The target is the 4Fe-4S cluster-binding subunit of a bacterial molybdopterin oxidoreductase.

Target sequence: MKKELICISCPLGCHLTVDADNKTVTGNTCKRGEVYGLNEVINPVRVITSTVKIEGARLPVLPVKTNGAIPKSLNFEAIKVINDVICKAPIKVGDIIIKDILGTGVDVVASRSLN

The site spans a helix and nearby strands and loops, mixing hydrophobic side chains, charges and accessible backbone. The binder is an antibody Fv.

Starting sequences: VH: QVQLQQSGPELVRPGASVKISCKASGYTSTGQAINWVKQRPGQGLEWIGWIYFAGGVTKYNEKFKGKATLTVDKSSSTAFMQLSSLTSEDSAVYFCATRDSDGLDYWGQGTTVTVSS VL: DIVMTQAAFSNPVTLGTSASISCRSSKSLLEGNLDKFLYWYLQRPGQSPQLLIYRVSNRASGVPDRFSGSGSGTDFALRISRVEAEDVGVYYCGQDFENTYTFGTGTKLELK

A model of the two together, with the target as the first chain:
């Protein structure tokens, strides 16, 4: 499978062609473009931001984020877990809401404090 | 403090199914996963899979796909494991365990399943 | 799949002396410069497993300081100084690298 994308690793903005089956990249002018192209096609990762329900606070929802990137292929399952979580006030920014989500080694943490 | 209370021992016939439970209490949120672990008599620990109460999302050890089915009832904070097409190889103690911080730091007392004709 | 290997038995030990239990993984558990995926559990006779050590070397809450973990990459060890009668049982290493759990085969600690 071949995919086309624009490299964002430097200001040149190289137009990359990535062959996922053969694990090759063309169109790059530097090694960073090769690495970026393979990672974005073969192992894309994303930080997730969302909300969880909260009880006992002045607002009914608490903003949360992952404290690192997780595989993009897990986004829907991660959101499915996050959207069904209920936590209890008080919460401080940085508190772990979900430890090690989906076994990724990444935590879901509070993005703000809420009493 | 987190506590996991498992259902009582089961004596079942080969070819049948069994469903055992793990009731969780002491959580401050519903973002926890319950892990299931098998231990045959005199043998070590085998991880079966995990399930989240929130969203019911699962992951299975490939060895147990088709053998074990994990479900949850969020309103009662209870996780379930159904074992199907039972054979003598399924006779074991089954533990539920969870992570509150790091590792599997809380374990249920175990449920003994005995498959006997 | 990551295979965790342990010897089935330790040498029997005398109360108050030290013991060491080894664990080897079939694949490096190192992510960057950190080994974060190796755990130690104790199962005393007739009981459920108990977490002793998390992330290679950190003692779980309530675990005495005579338990210590070490190692990196593929080779890990649990050291028990001043062995007590309550330390008798089977010790399992465990890993959660690559989003799955695998336990070692277990090492039985026995007293002389």
């Amino acid at each position: 499978m071949k995919k086309e994308l624009i490299c964002i690793s430097c200001p040149l903005g190289c137009h990359l062609t990535v062959d996922a089956d053969n694990k090759t990249v063309t169109g790059n002018t530097c090694k960073r473009g090769e690495v970026y192209g393979l990672n974005e096609v073969i192992n894309p990762v994303r930080v997730i931001t969302s909300t969880v329900k909260i009880e006992g606070a002045r607002l009914p929802v608490l903003p949360v984020k992952t404290n690192g990137a997780i595989p993009k292929s897990l986004n829907f399952e991660a959101i499915k877990v996050i959207n069904d979580v209920i936590c209890k006030a008080p919460i401080k920014v940085g508190d772990i809401i979900i430890k090690d989500i989906l076994g990724t080694g990444v935590d879901v943490v509070a993005s703000r404090s809420l009493n | 403090q987190v506590q996991l209370q498992q259902s009582g021992p089961e004596l079942v016939r080969p070819g049948a199914s069994v469903k055992i439970s793990c009731k969780a209490s002491g959580y401050t949120s519903t973002g926890q996963a319950i892990n299931w672990v098998k231990q045959r008599p005199g043998q070590g620990l085998e991880w079966i899979g995990w399930i989240y109460f929130a969203g019911g999302v699962t992951k299975y050890n490939e060895k147990f796909k088709g053998k074990a089915t994990l479900t949850v009832d969020k309103s009662s904070s209870t996780a379930f494991m159904q074992l199907s097409s039972l054979t003598s190889e399924d006779s074991a103690v089954y533990f539920c365990a969870t992570r509150d911080s790091d590792g599997l730091d809380y374990w249920g007392q175990g449920t003994t399943v005995t498959v006997s004709s | 799949d990551i295979v965790m290997t342990q010897a089935a038995f330790s040498n029997p030990v005398t109360l108050g002396t030290s013991a060491s239990i080894s664990c080897r993984s079939s694949k490096s558990l190192l992510e960057g410069n950190l080994d974060k995926f190796l755990y130690w559990y104790l199962q005393r006779p007739g009981q459920s497993p108990q977490l002793l050590i998390y992330r290679v070397s950190n003692r779980a809450s309530g675990v005495p300081d005579r338990f210590s973990g070490s190692g990196s990459g593929t080779d890990f060890a649990l050291r028990i100084s001043r062995v007590e009668a309550e330390d008798v049982g089977v010790y399992y290493c465990g890993q959660d690298f690559e989003n799955t759990y695998t336990f070692g085969t277990g090492t039985k600690l026995e007293l002389k």

Binder residues carry H: (heavy) or L: (light), target residues have no prefix, and numbering is sequential along each chain. All structures and binding changes come from computational prediction, not measurement. Each candidate is built from and compared with the reference, the best design so far.

Is combining H:G31P, H:G55A and H:D102E harmful or helpful? Very harmful, the prediction says. In the reference, H:Gly31 grazes Val85, Ile97 and Ile98, the H:Gly55 backbone hydrogen-bonds to Asp84, and H:Asp102 forms a salt bridge with Lys99. The candidate cannot be placed reliably, perhaps because replacing two glycines restricts the loops.

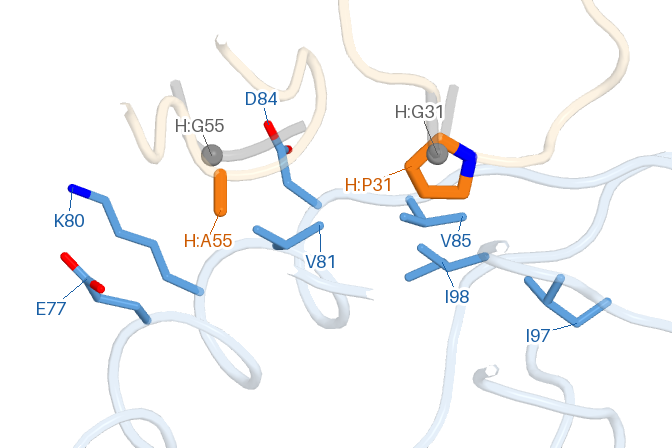
H:G55A and H:G31P are overlaid on the reference pose near Asp84, Val85 and Ile98, with old side chains gray, new ones orange and target residues blue. Only one of the repeated predictions is pictured each time, with dashes for its possible hydrogen bonds; only those that persist from model to model count as bonds in the text.

If H:T30S, H:G31P and H:G55A went in, would the complex be more or less stable? Far less stable in the model, with no dependable pose. Serine keeps the hydroxyl of H:Thr30, which bonds to the backbone of Asp84 and Ile86. Suspicion therefore falls on the recurring glycine substitutions, though neither is isolated.

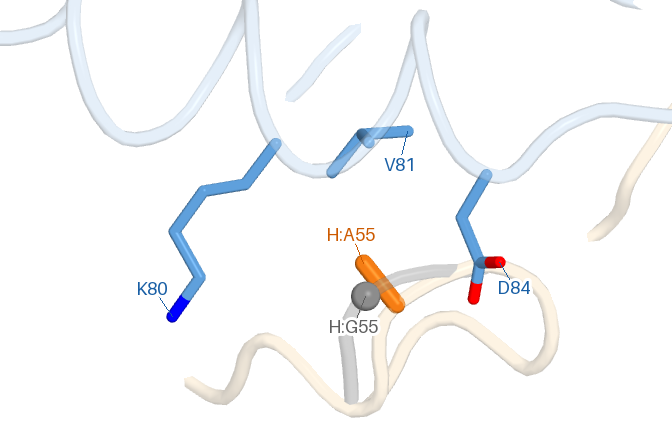
H:G55A is shown with Lys80, Val81 and Asp84.

Is the candidate with H:S29L and H:A54I worse at binding than the reference? Yes, it is predicted to be far worse. H:Ser29 rests against Cys87, and H:Ala54 fits against Val81, Asp84 and Val85. No convincing pose emerges, and branched isoleucine may be too bulky for alanine's place.

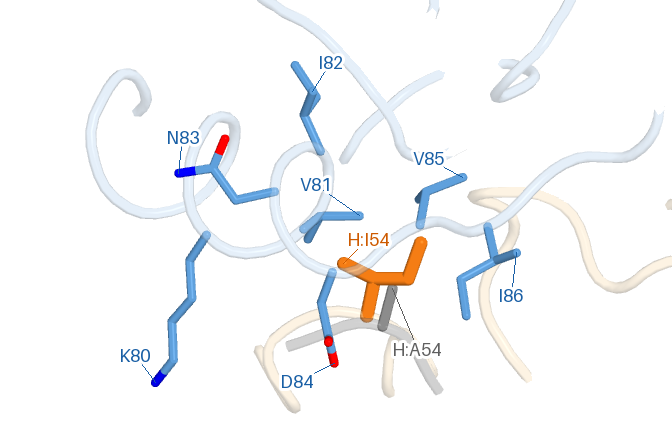
H:A54I is overlaid on the reference pose beside Val81, Asp84 and Val85.

Is pairing H:S29L with H:G31S harmful or helpful? Neither, by prediction, so the reference stays. H:Ser31 lies against Val85 and Ile98 and bonds to the Ile97 backbone, but H:Leu29 leaves Cys87, and H:Thr30 loses its backbone-to-backbone bond with Ile86. Gains and losses plausibly cancel.

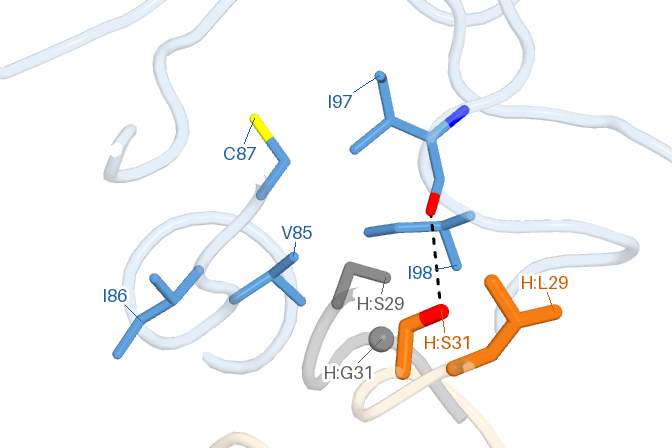
H:G31S and H:S29L appear with Val85, Cys87, Ile97 and Ile98.

Would H:G31L and H:S101T make the complex more or less stable? Much less stable, as modelled. H:Gly31 and H:Ser101 only brush the target, the latter at Lys99. Larger side chains may crowd the interface, but without a reliable pose the cause is uncertain.

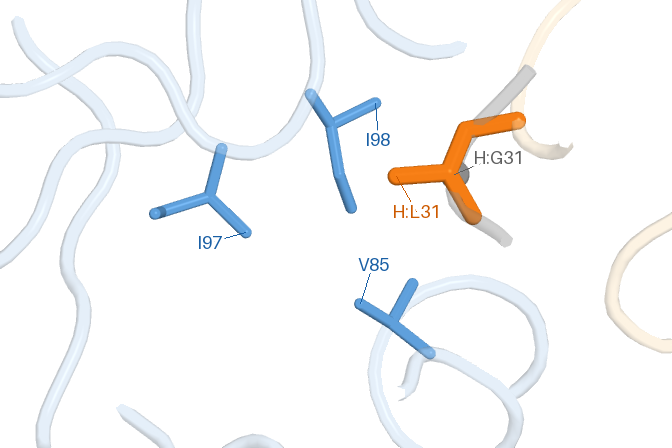
H:G31L is shown with Val85, Ile97 and Ile98.

Does the candidate with H:T28H and H:W50V bind worse than the reference? Yes, far worse in the prediction, and its placement is unresolved. H:Thr28 only skims Ile86, Cys87 and Lys88, whereas H:Trp50 leans on Leu102. Valine probably cannot replace that broad ring, although the histidine may also contribute.

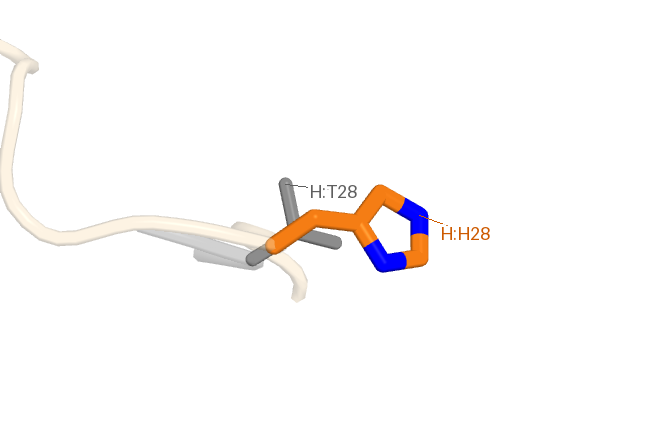
H:T28H is shown with no target residue close enough to draw.

Is H:G31L together with H:S101G harmful or helpful? Harmful, according to the model. H:Gly101 still grazes Lys99, but H:Leu31 finds no lasting partner. H:Thr30 loses its hydrogen bonds to Ile86, and H:Ala54 parts from Val85, suggesting that leucine unsettles its neighbours without adding useful packing.

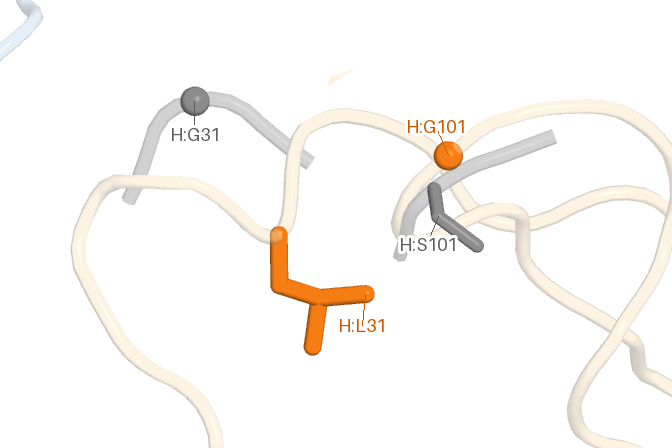
H:G31L and H:S101G appear with the old binder overlaid on the new pose and no target residue in drawing range.

With H:F53P and L:N99H, would the complex be more or less stable? More stable by prediction, so this becomes the reference. L:Asn99 touches Gly103 and bonds to the Thr104 backbone; histidine packs against both and bonds to both backbones, which may reflect a polar ring suiting this loop. H:Pro53, like phenylalanine, only grazes Asp84. H:Ser29 gains a bond to the Ile97 backbone, while H:Lys74 loses one to the Asp84 backbone. Either substitution could be responsible.

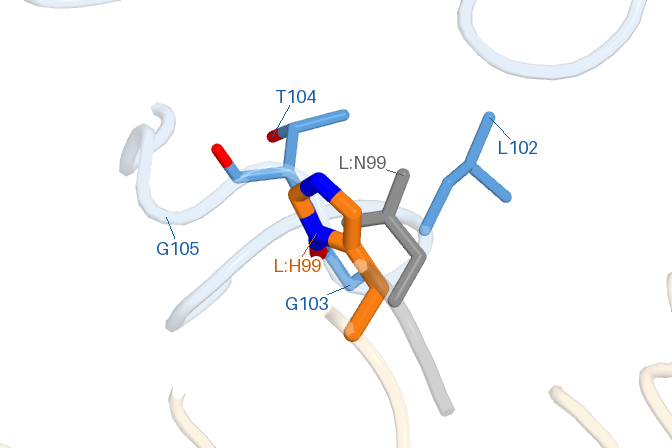
L:N99H is shown with Leu102, Gly103, Thr104 and Gly105.

Is the candidate with H:V57N and H:S101R a worse binder than the reference? Yes, far worse, as computed. H:Val57 covers Glu77, Lys80 and Val81 on the helix; asparagine bonds to the Glu77 backbone but packs only against Val81. H:Arg101 merely brushes Ile96 and Lys99. Reduced hydrophobic packing and a positive charge near lysine are both plausible costs.

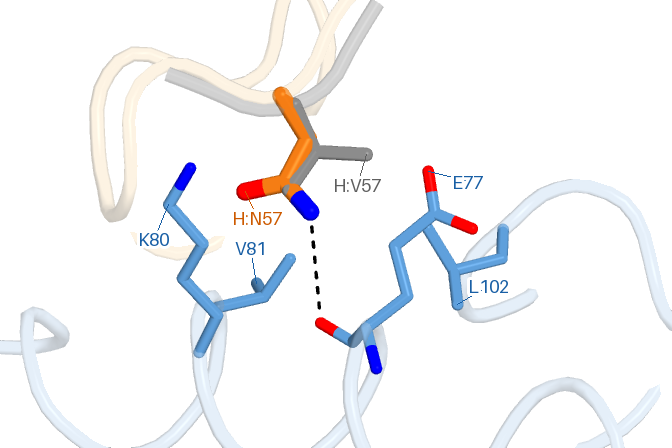
H:V57N appears with Glu77, Lys80, Val81 and Leu102.

Are H:G31S and H:Y52F harmful or helpful? Harmful, the model suggests. Phenylalanine adds Ile98 and Ile101 to the ring's contacts with Val81 and Leu102, but lacks the hydroxyl that bonds to the Leu102 backbone. H:Ser31 gains backbone bonds with Ile97 and Lys99, while H:Ser29 lets go of Ile97 and H:Thr30 trades its Ile86 bonds for one to Ile96. The new contacts apparently fail to repay those lost.

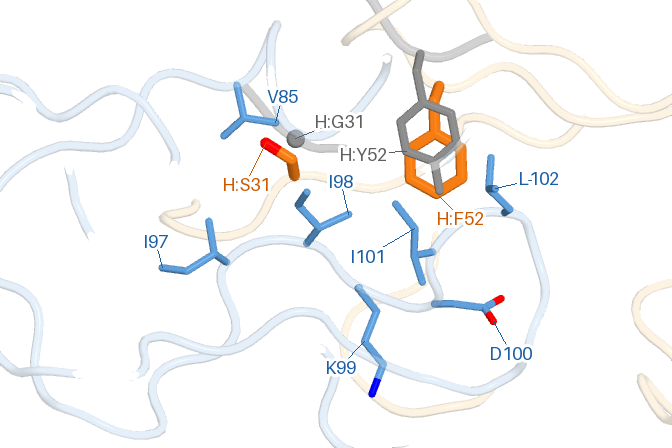
H:Y52F and H:G31S are shown with Ile97, Ile98, Lys99, Ile101 and Leu102.

If H:S29F and H:D102Y went in, would the complex be more or less stable? Less stable, by prediction. Neither ring finds a steady partner. The contacts of H:Ser29 with Cys87 and Ile97 vanish, as do the H:Asp102 salt bridge to Lys99 and the backbone pairing of H:Thr30 with Ile86. New Lys99 contacts from H:Gly31 and H:Gln32 seem insufficient compensation.

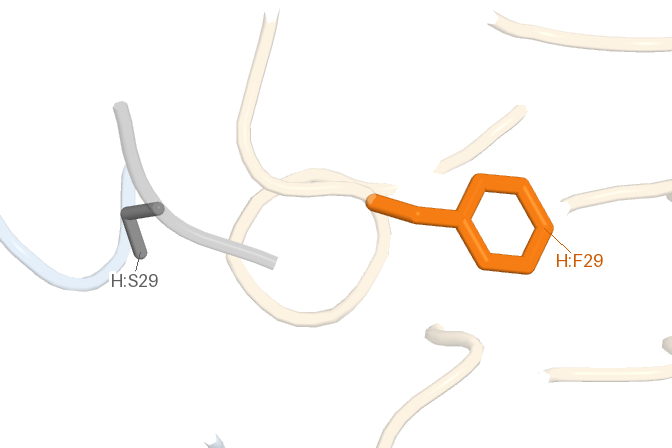
H:S29F appears with the old binder overlaid on the new pose and no target residue near enough to draw.

Do H:Y27E, H:V57L and H:D102H give a worse binder than the reference? Yes, a far worse one in the model. In the reference, H:Tyr27 grazes Lys88, H:Val57 sits on the helix, and H:Asp102 pairs with Lys99. Altered helix packing or the lost charge could matter, but no trustworthy pose distinguishes them.

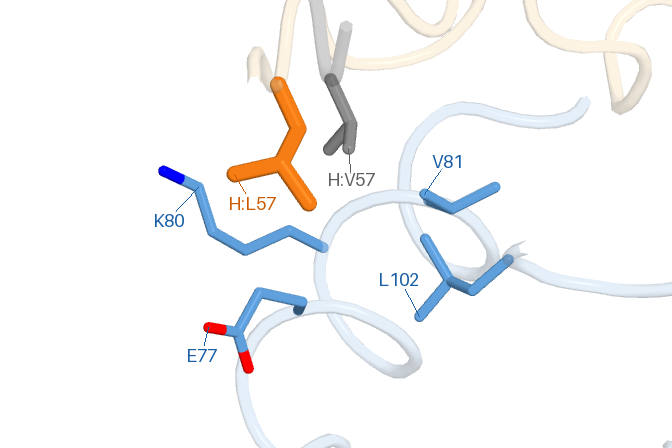
H:V57L is shown with Glu77, Lys80, Val81 and Leu102.

Is H:A54I with the reversion L:H99N harmful or helpful? Very harmful, as predicted, leaving no credible pose. The reversion removes the histidine that engages Gly103 and Thr104, yet the starting design docks with asparagine there. Both candidates containing H:Ile54 fare badly, so crowding near Val81, Asp84 and Val85 is the likelier explanation.

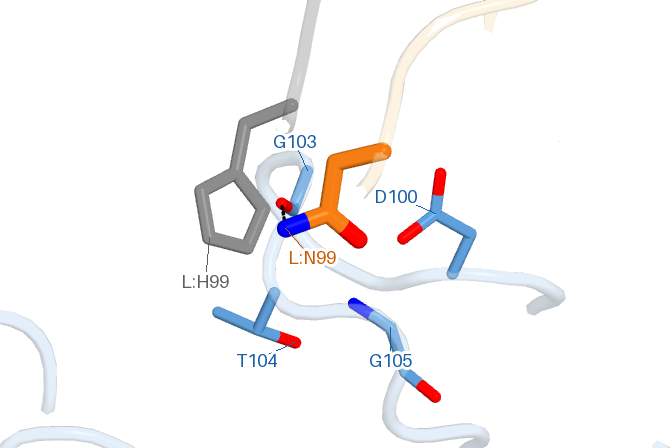
L:H99N appears with Asp100, Gly103, Thr104 and Gly105.

Would L:D35E and L:T100P make the complex more or less stable? More stable in the computation, and both are carried forward. Neither position touches the target steadily before or after, and L:His99 even loses its Gly103 bond and Thr104 packing. The contacts do not explain the gain, though proline might stiffen the light chain's third binding loop.

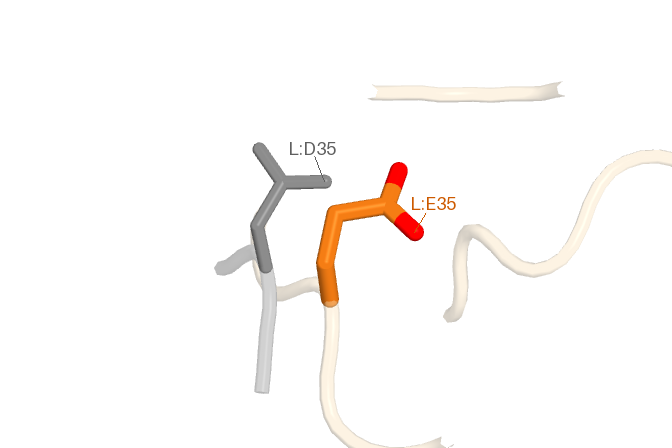
L:D35E is shown with no target residue in drawing range.

Is the candidate with H:R99K, H:D100Q and H:L104F worse at binding than the reference? No, it is predicted to be better and becomes the reference. H:Lys99 preserves arginine's salt bridge to target Asp100, H:Gln100 newly grazes target Lys99, and H:Phe104, like leucine, makes no stable contact. H:Gln32 gains packing against Ile98 and a bond to the target's Lys99 backbone, while H:Ser29 leaves Cys87. The benefit may be indirect and cannot be assigned to one substitution.

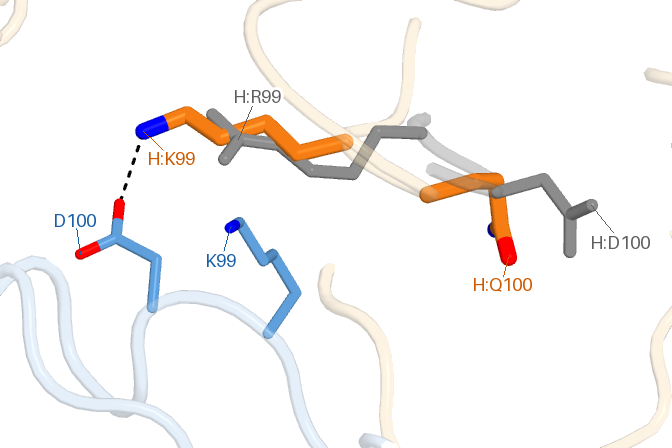
H:R99K and H:D100Q appear with target Lys99 and Asp100.

Is combining H:W50L and H:Y52F harmful or helpful? Very harmful, the model indicates. Leu102 loses both the tryptophan's packing and the tyrosine's hydrogen bond. Wider hydrophobic contact by H:Phe52 and a new salt bridge from H:Lys59 to Glu77 apparently cannot replace that grip.

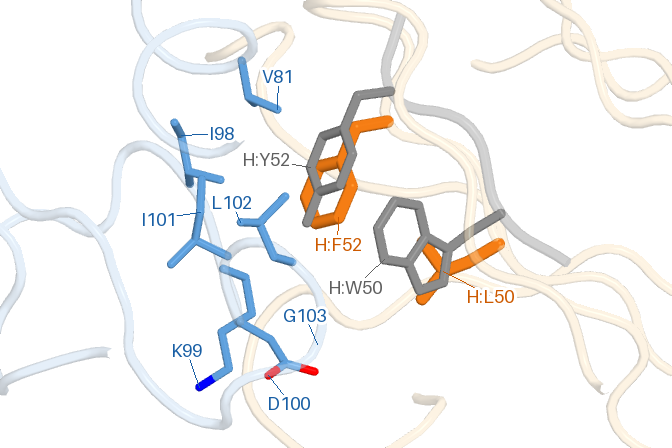
H:Y52F and H:W50L are shown with Val81, Ile98, Ile101 and Leu102.

With H:Q32N and H:Y52K, would the complex be more or less stable? Far less stable by prediction, with no reliable placement. H:Gln32 bonds to the backbone of Ile97 and Lys99, which shorter asparagine may not reach. Lysine would put a charge where the H:Tyr52 ring meets hydrophobic Val81 and Leu102.

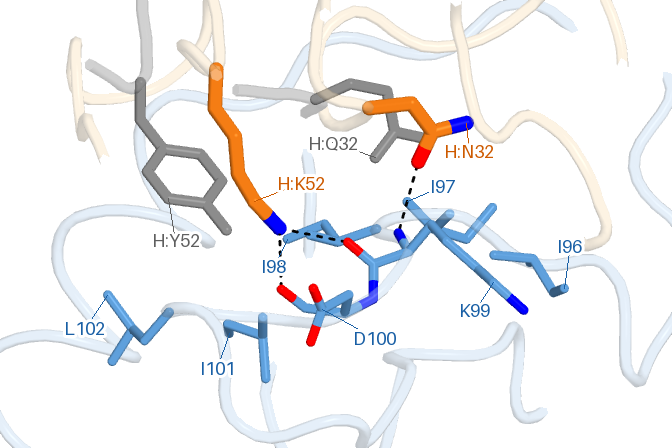
H:Y52K and H:Q32N appear with Ile97, Ile98, Lys99 and Leu102.

The best design overall carries H:F53P, H:R99K, H:D100Q, H:L104F, L:D35E, L:N99H and L:T100P. It is predicted to bind far better than the start, with moderate confidence in its interface.

Final sequences: VH: QVQLQQSGPELVRPGASVKISCKASGYTSTGQAINWVKQRPGQGLEWIGWIYPAGGVTKYNEKFKGKATLTVDKSSSTAFMQLSSLTSEDSAVYFCATKQSDGFDYWGQGTTVTVSS VL: DIVMTQAAFSNPVTLGTSASISCRSSKSLLEGNLEKFLYWYLQRPGQSPQLLIYRVSNRASGVPDRFSGSGSGTDFALRISRVEAEDVGVYYCGQDFEHPYTFGTGTKLELK

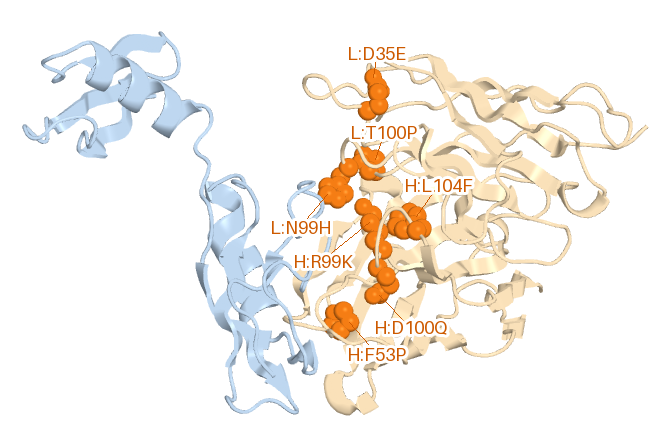
The final complex shows the target in pale blue, the binder in pale orange and side chains that differ from the start as orange spheres.

Against this target, the predictions favor polar residues that engage exposed backbone: H:Ser29 at Ile97, H:Thr30 at Ile86, and H:Gln32 at Ile97 and Lys99, alongside backbone pairing between H:Thr28 and Lys88. They favor aromatic H:Trp50 and H:Tyr52 around Leu102, with the tyrosine hydroxyl intact, and compact H:Ala54, H:Gly55 and H:Val57 along the helix. Positive H:Lys74 and H:Lys99 meet target Asp84 and Asp100, while L:His99 rests on Gly103.

Because substitutions come in groups, individual preferences remain inferences. Still, the predictions argue against bulk at H:Gly31 or H:Ala54, smaller or charged replacements for the aromatic pair, and exchanging helix packing for polarity. They favor preserving this core while adjusting loop positions around it.